# Reading a nanobody interface through its mutations

The target was a T9SS type A sorting domain-containing protein from an unclassified Chryseobacterium, possibly a single domain of it. Its site consisted mostly of beta strands, with hydrophobic side chains flanked by charged ones.

Target sequence: MYPNPTTADKKVTVLFDVKEKASNKGSVEVYDLTGKKVYAAELTNQTGFYRQDLNLSHLTSGNYMVKITFGGTSETKKLIVK

Starting nanobody: QVQLQESGGGLVQAGESLRLSCAASGGTLSSYFNGWFRQAPGKEREFVASISPSGNTTYAMDFVKGRFTISRDNSKNTLYLQMNSLKPEDTAVYYCAASKGLFSIVTDDSFDYWGQGTQVTVSS

The two are predicted to dock like this:
Amino acid sequence: MYPNPTTADKKVTVLFDVKEKASNKGSVEVYDLTGKKVYAAELTNQTGFYRQDLNLSHLTSGNYMVKITFGGTSETKKLIVK
Amino acid sequence: QVQLQESGGGLVQAGESLRLSCAASGGTLSSYFNGWFRQAPGKEREFVASISPSGNTTYAMDFVKGRFTISRDNSKNTLYLQMNSLKPEDTAVYYCAASKGLFSIVTDDSFDYWGQGTQVTVSS
């Protein structure tokens, strides 16, 4: 189970679909409510469907924002860490 | 605004098979990440399986891998979950769900559209 809110193990799975190749690799970033980056990982720049597991065990419970960036375009979703 | 309606649940014996359907209207499933979740009595809702917007790639949790298959028929705008070798621990309300955007966090809070659920009961 990969909740949002997270489980006690604070592991989160992100699924993403890269529809077109970009010149630079993408990224996944997690920010706290003050805007501080508390997690980051590099993603592929190739097309395909990918799974990225985030280990957020170092984060305290609370609300966070997950930002995914590809090819200069980004999208953000709320994440609740329990 | 996509609307989702599950069907195909019921009572079956352990070892039997069941196919769940999820008909969509008001939007096209292939524009979304689609998934199946389930909620057993007294437990939190848990992710079961997902299919990419293109339909080319599927992902299923280890506890159902090899037994459950997610699929989609775009001409009918319908998502399916084929459940084989059913066990009593598979007893739950099963929900279909859809998520917009470039990515999906595989949790119930990240999916935007939900069906009402269909009960699956597996007796020993």
């Amino acid at each position: 189970m990969y909740p949002n809110p997270t489980t006690a193990d604070k592991k989160v799975t992100v699924l993403f679909d890269v529809k077109e190749k970009a010149s630079n690799k993408g990224s996944v970033e997690v920010y706290d409510l003050t805007g501080k980056k508390v997690y980051a990982a590099e993603l592929t720049n190739q097309t395909g469907f990918y799974r990225q597991d985030l280990n957020l065990s170092h984060l305290t419970s609370g609300n966070y924002m997950v930002k995914i960036t590809f090819g200069g375009t980004s999208e953000t979703k709320k994440l609740i860490v329990k | 605004q996509v609307q989702l309606q599950e069907s195909g649940g019921g009572l079956v014996q352990a070892g039997e098979s069941l196919r769940l359907s999820c008909a969509a209207s008001g939007g096209t499933l292939s524009s979304y990440f689609n998934g199946w979740f389930r909620q057993a009595p007294g437990k939190e809702r848990e992710f079961v399986a997902s299919i990419s917007p293109s339909g080319n790639t599927t992902y299923a949790m280890d506890f159902v891998k090899g037994r459950f298959t997610i699929s989609r028929d775009n001409s009918k705008n319908t998502l399916y979950l084929q459940m084989n070798s059913l066990k009593p621990e598979d007893t739950a309300v099963y929900y279909c769900a859809a998520s917009k955007g470039l990515f999906s966090i595989v949790t119930d809070d990240s999916f935007d559209y939900w069906g009402q659920g269909t009960q699956v009961t597996v007796s020993s």

Numbering runs sequentially along each chain, without an antibody scheme. Mutated residues always belong to the binder, and their contact partners to the target. All structures and binding effects came from computation, with nothing measured. Each candidate was built from and compared with the parent sequence, the best design up to that point.

## 1. Positions 99, 101 and 109

This candidate had leucine in place of Ser99, phenylalanine in place of Gly101 and alanine in place of Asp109, all in CDR3. Ser99 had hydrogen-bonded to Lys77, while the others grazed Glu75 and Ile80, respectively.

Predicted binding was weaker, and no reliable pose emerged. Leucine cannot make serine's side-chain hydrogen bond, which may have contributed.

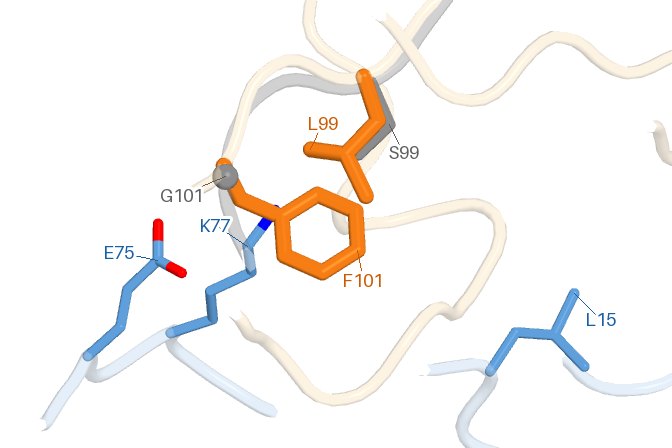
Phe101 and Leu99 near target Leu15, Glu75 and Lys77, on the earlier pose, with old side chains gray, new ones orange and target residues blue. Each close-up shows one of several predicted models, with close polar atoms joined by dashes; some don't hold up in repeat predictions, and the text doesn't count them.

## 2. Positions 52, 59 and 106

The mutations were threonine in place of Ser52, arginine in place of Tyr59 and proline in place of Val106. In CDR2, Ser52 had touched Phe49, and Tyr59 had touched Leu15 and Arg51. Val106, in CDR3, had contacted Leu15 and paired backbones with Thr13.

The set was computed to be unfavorable, and the pose was uncertain. Proline lacks an amide hydrogen and could have disrupted the pairing, or arginine could have repelled Arg51.

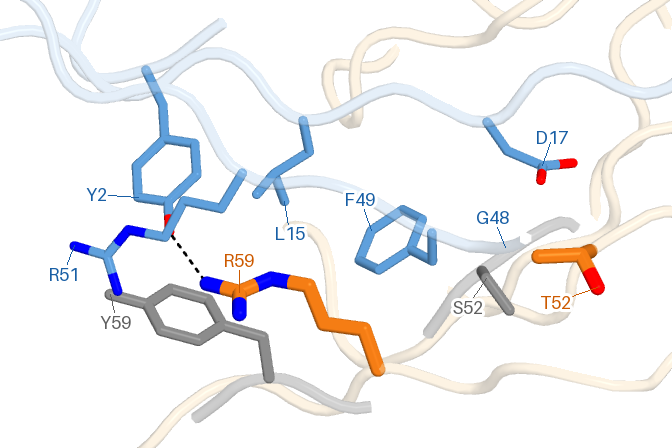
Arg59 and Thr52 with target Leu15, Asp17, Phe49 and Arg51.

## 3. Position 107

Leucine went in place of CDR3's Thr107, which had rested against Asn4.

Predicted binding was essentially unchanged, so the parent sequence stayed. Leu107 touched Val12 instead, and binder Leu102 gained Thr73, apparently an even trade.

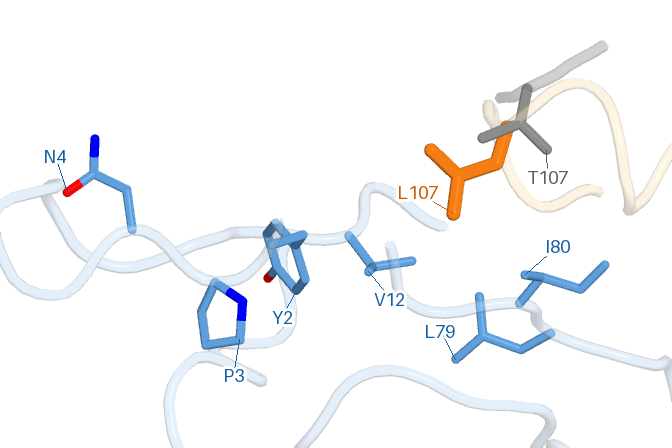
Leu107 with target Asn4, Val12, Leu79 and Ile80.

## 4. Position 103

Here leucine stood in place of Phe103. This CDR3 residue had packed against Val14, Phe16, Ile68, Glu75 and Lys77, and its backbone hydrogen-bonded to Lys77.

The candidate was expected to be a weaker binder and could not be placed confidently. Hydrophobicity alone seemed insufficient, perhaps because this patch needs a broad, flat ring.

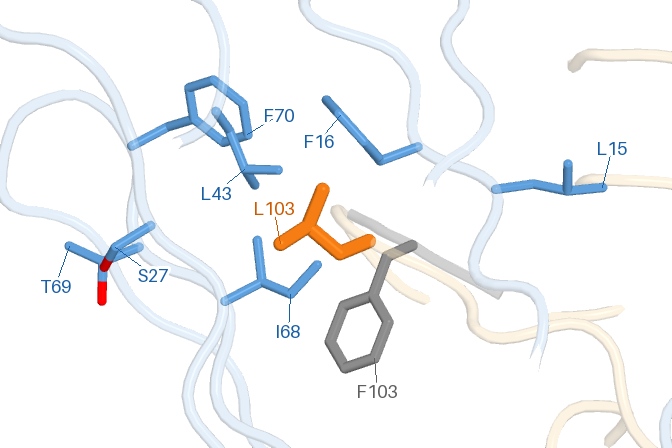
Leu103 on the earlier pose, with target Phe16, Ile68 and Phe70.

## 5. Positions 58, 102 and 109

This candidate combined aspartate in place of Thr58, phenylalanine in place of Leu102 and glutamate in place of Asp109. Thr58, in CDR2, had lacked a steady contact. In CDR3, Leu102 had packed against and hydrogen-bonded to Glu75, and Asp109 had brushed Ile80.

Predicted binding was much stronger, and this became the parent sequence. Asp58 touched Leu15 and formed a salt bridge with Arg51. Phe102 covered Phe16, Ile68, Phe70 and Glu75 and paired backbones with Asp17. The longer Glu109 reached Lys78, Leu79 and Ile80, hydrogen-bonding to the backbone of the last. Charge pairing, aromatic burial and added reach could all have helped, but their shares were not separated.

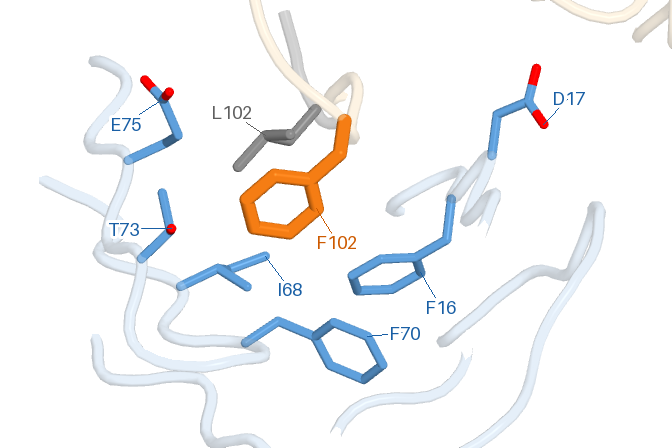
Phe102 with target Phe16, Asp17, Ile68, Phe70 and Glu75.

## 6. Positions 50, 53 and 101

Aspartate in place of Ser50 and arginine in place of Pro53, both in CDR2, accompanied alanine in place of Gly101. Pro53 had leaned on Asp17, while Ser50 and Gly101 skimmed Leu15 and Glu75, respectively.

These mutations were expected to reduce affinity greatly. Without a dependable pose the cause remained unclear, though a charge beside hydrophobic Leu15 might have been costly.

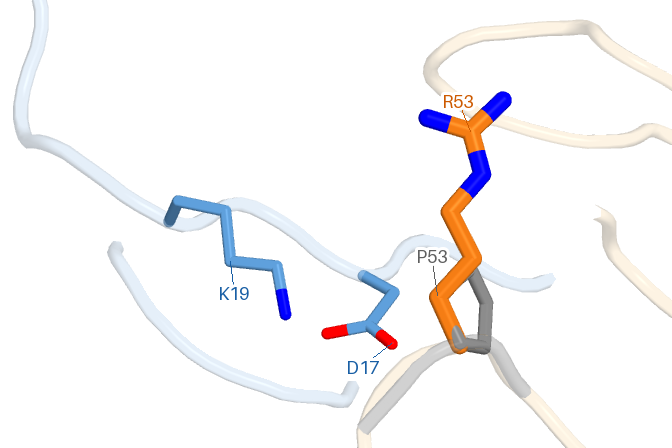
Arg53 on the earlier pose, with target Asp17 and Lys19.

## 7. Positions 33, 54 and 103

The changes were glutamate in place of Phe33, arginine in place of Ser54 and methionine in place of Phe103. CDR1's Phe33 had packed against Leu15, Phe16 and Asp17, CDR2's Ser54 had hydrogen-bonded to Asp17, and Phe103 had covered the patch around Ile68.

The result was computed to be strongly unfavorable, with no convincing pose. Losing two aromatic rings probably stripped away much of the packing.

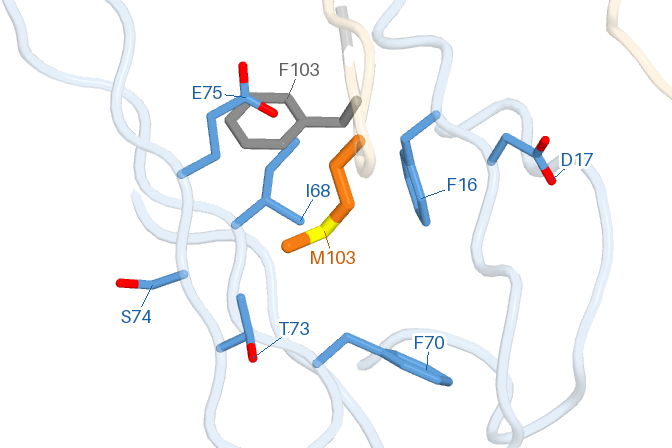
Met103 with target Phe16, Ile68, Phe70 and Glu75.

## 8. Position 103

Valine alone was tried in place of Phe103, whose ring had lain against Val14, Phe16, Ile68, Glu75 and Lys77.

Predicted binding was far weaker, and the complex was unresolved. Like leucine, valine was presumably too small to span these residues.

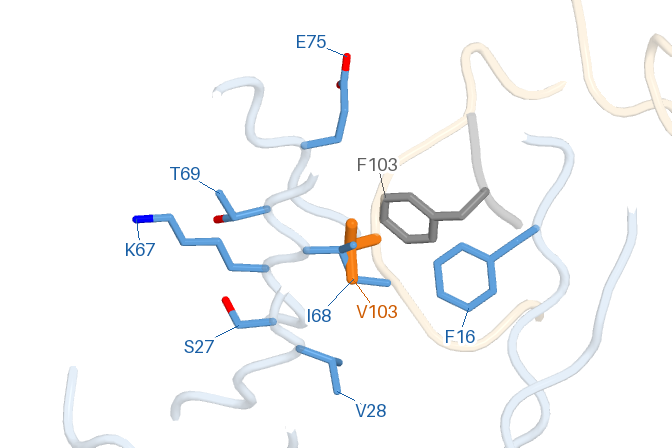
Val103 on the earlier pose, with target Phe16, Ile68 and Glu75.

## 9. Position 105

This candidate had leucine in place of Ile105, a CDR3 residue that had packed only against Val66.

The mutation was expected to enhance affinity and was carried forward. Leu105 reached Val14, Val66, Lys77 and Leu79. Branching farther from the backbone seemed to fit this pocket better, outweighing the loss of binder Val106's contacts with Thr13 and binder Asp112's salt bridge with Lys77.

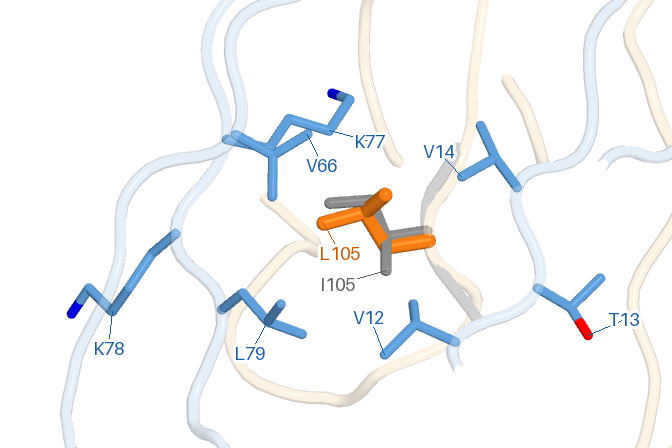
Leu105 with target Val14, Val66, Lys77 and Leu79.

## 10. Positions 58, 103 and 104

Threonine returned in place of Asp58, with isoleucine in place of both Phe103 and Ser104. Asp58 had bridged to Arg51, Phe103 had occupied its hydrophobic patch, and CDR3's Ser104 had paired backbones with Leu15.

This was expected to be a much weaker binder, and no trustworthy pose was found. Losing the ring and the salt bridge could explain that, leaving Ile104's own effect unknown.

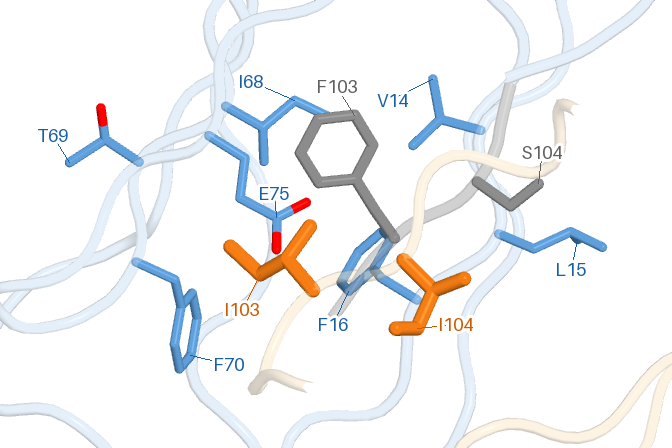
Ile103 and Ile104 with target Val14, Leu15, Phe16 and Ile68.

## 11. Positions 99, 101 and 104

The candidate carried aspartate in place of Ser99, alanine in place of Gly101 and arginine in place of Ser104. The old residues had, respectively, hydrogen-bonded to Lys77, grazed Glu75 and paired with Leu15's backbone.

Predicted binding was substantially weaker. Yet Asp99 formed a salt bridge with Lys77, Arg104 added packing on Leu15, and binder Val106 regained Thr13. Ala101 made only glancing contacts. Meanwhile, binder Lys100 lost its backbone bond to Lys77, Phe33 lost Phe16, and Glu109 lost Leu79. The loop may have shifted, though the contacts do not fully explain so large a drop.

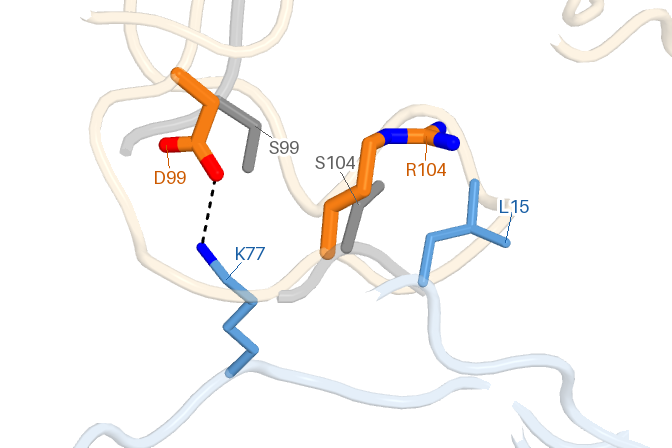
Arg104 and Asp99 with target Leu15 and Lys77.

## 12. Positions 58, 103 and 107

Threonine in place of Asp58 came with leucine in place of Phe103 and serine in place of Thr107. Asp58 had engaged Leu15 and Arg51, Phe103 had packed around Ile68, and Thr107 lay only loosely against Lys78 and Leu79.

The combination was computed to be highly unfavorable, its pose doubtful. Leu103 had already been unfavorable alone in the predictions, making it a likely contributor.

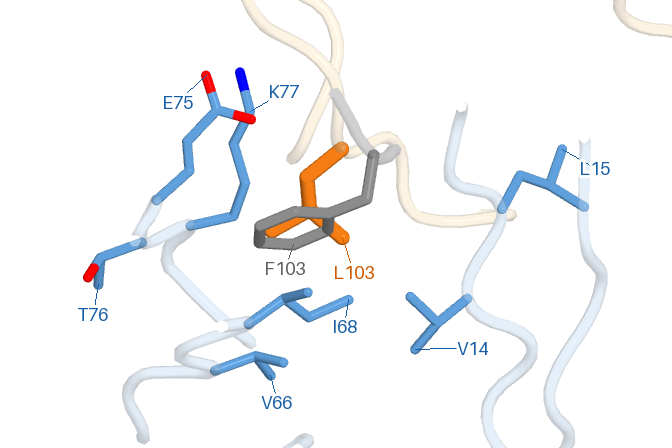
Leu103 with target Val14, Ile68, Glu75 and Lys77.

## 13. Positions 101, 102 and 105

The mutations were arginine in place of Gly101, valine in place of Phe102 and tryptophan in place of Leu105. Gly101 had scarcely met Glu75, Phe102 had covered Phe16, Ile68 and Phe70, and Leu105 had nestled between Val14 and Leu79.

A large reduction in affinity was expected, and no pose was credible. Valine may have left a gap, while tryptophan may have overfilled its pocket.

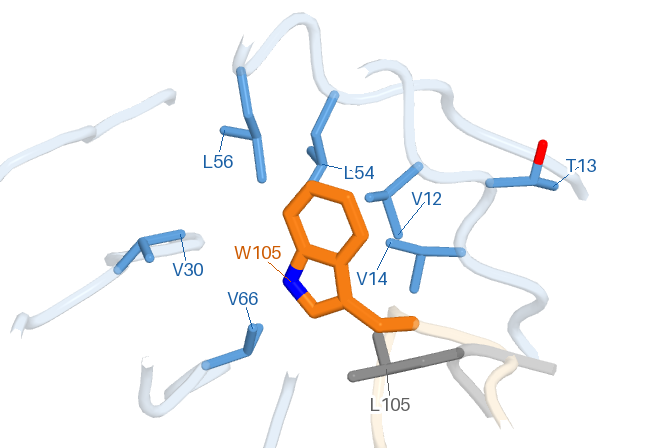
Trp105 on the earlier pose, with target Val12, Val14 and Val66.

## 14. Position 104

Valine went in place of Ser104, whose contact had been a backbone pairing with Leu15.

This candidate was expected to be a much stronger binder and became the parent sequence. Val104 kept the pairing and added packing against Leu15. Binder Val106 recovered Thr13, while binder Ser110 lost Lys77. Arg104 had made the same gains, so contacts alone are an incomplete explanation. Valine's compact shape and preference for beta strands plausibly steadied the pairing.

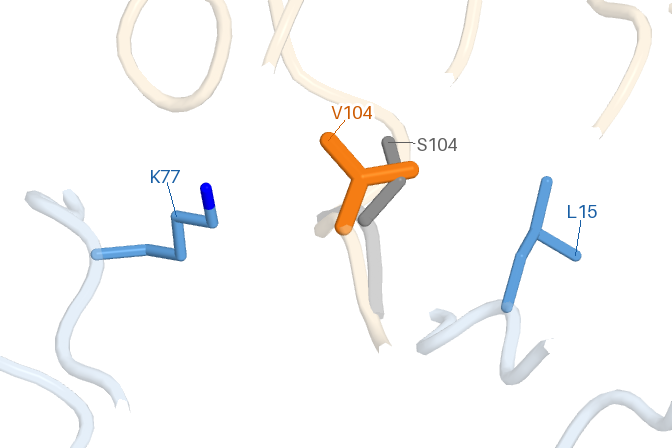
Val104 with target Leu15 and Lys77.

## 15. Position 105

Glutamate was put in place of Leu105, which had packed against Val12, Val14, Val66, Lys77 and Leu79.

Predicted binding was far weaker, with no well-defined pose. Despite the nearby lysine, burying a carboxylate among hydrophobic side chains was probably too costly.

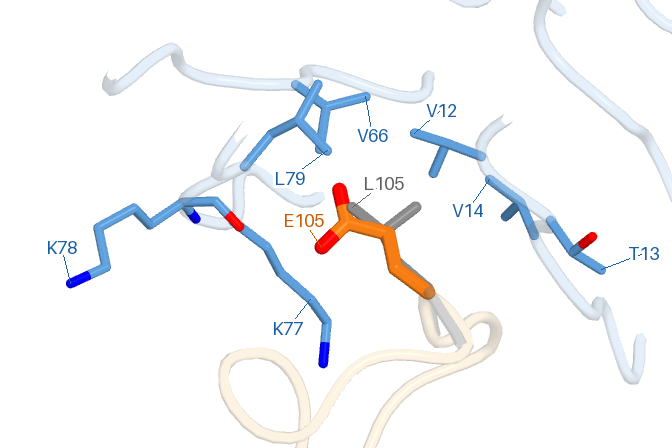
Glu105 with target Val12, Val14, Val66, Lys77 and Leu79.

## 16. Positions 52, 58 and 105

Asparagine stood in place of both Ser52 and Asp58, and tyrosine in place of Leu105. Ser52 had contacted Asp17 and Phe49, Asp58 had bridged to Arg51, and Leu105 had filled its pocket.

Together they were computed to be markedly unfavorable. Asn52 kept a hydrogen bond to Asp17 but lost Phe49, and Asn58 touched Leu15 and Phe49 without a salt bridge. Tyr105 contacted Val14, Ile68 and Lys77, leaving Val12, Val66 and Leu79. The missing charge and a poorly fitting ring may both have mattered.

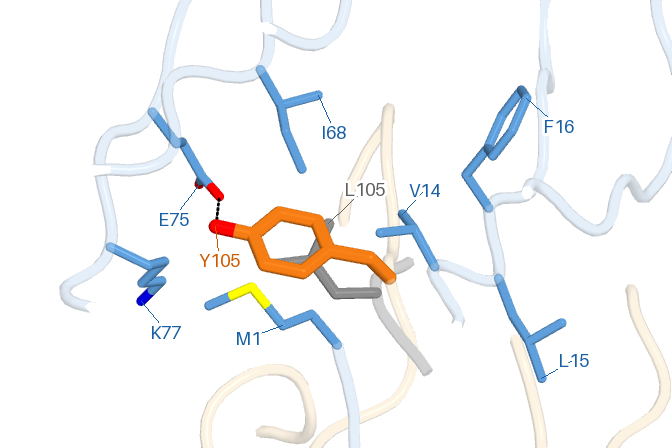
Tyr105 with target Val14, Ile68 and Lys77, with the old binder laid onto the new pose.

## What the target wants from a binder

Candidate 14 was best overall, with a confidently modelled interface and much stronger predicted binding than the start. It carried Asp58, Phe102, Val104, Leu105 and Glu109.

Final sequence: QVQLQESGGGLVQAGESLRLSCAASGGTLSSYFNGWFRQAPGKEREFVASISPSGNTDYAMDFVKGRFTISRDNSKNTLYLQMNSLKPEDTAVYYCAASKGFFVLVTDESFDYWGQGTQVTVSS

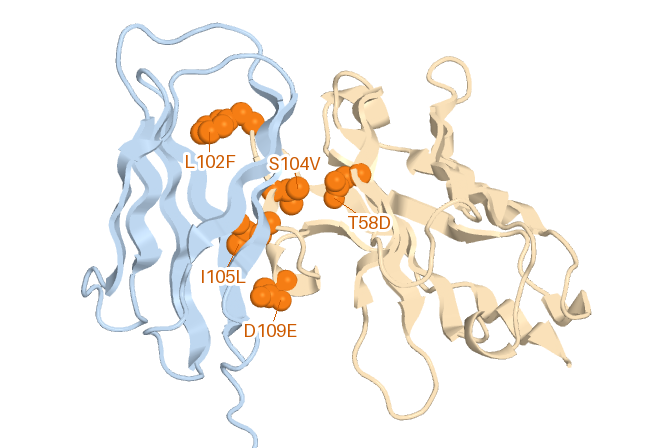
The final complex, target pale blue and binder pale orange, with side chains that differ from the start as orange spheres.

The predictions favored a CDR3 that paired backbones with target Thr13, Leu15 and Asp17 while covering the adjacent hydrophobic surface. On the binder, that meant phenylalanine at 103, compact valine at 104 and leucine at 105. Phenylalanine at 102 and acidic residues at 58 and 109, facing target Arg51 and the Ile80 backbone, were favored as a group. Binder Phe33, Ser52, Ser54, Ser99 and Val106 supplied supporting contacts.

The clearest things to avoid were smaller aliphatic side chains at 103 and a negative charge at 105. Large rings at 105 and replacements for Gly101 were also disfavored, but only in combinations, so those warnings are less certain.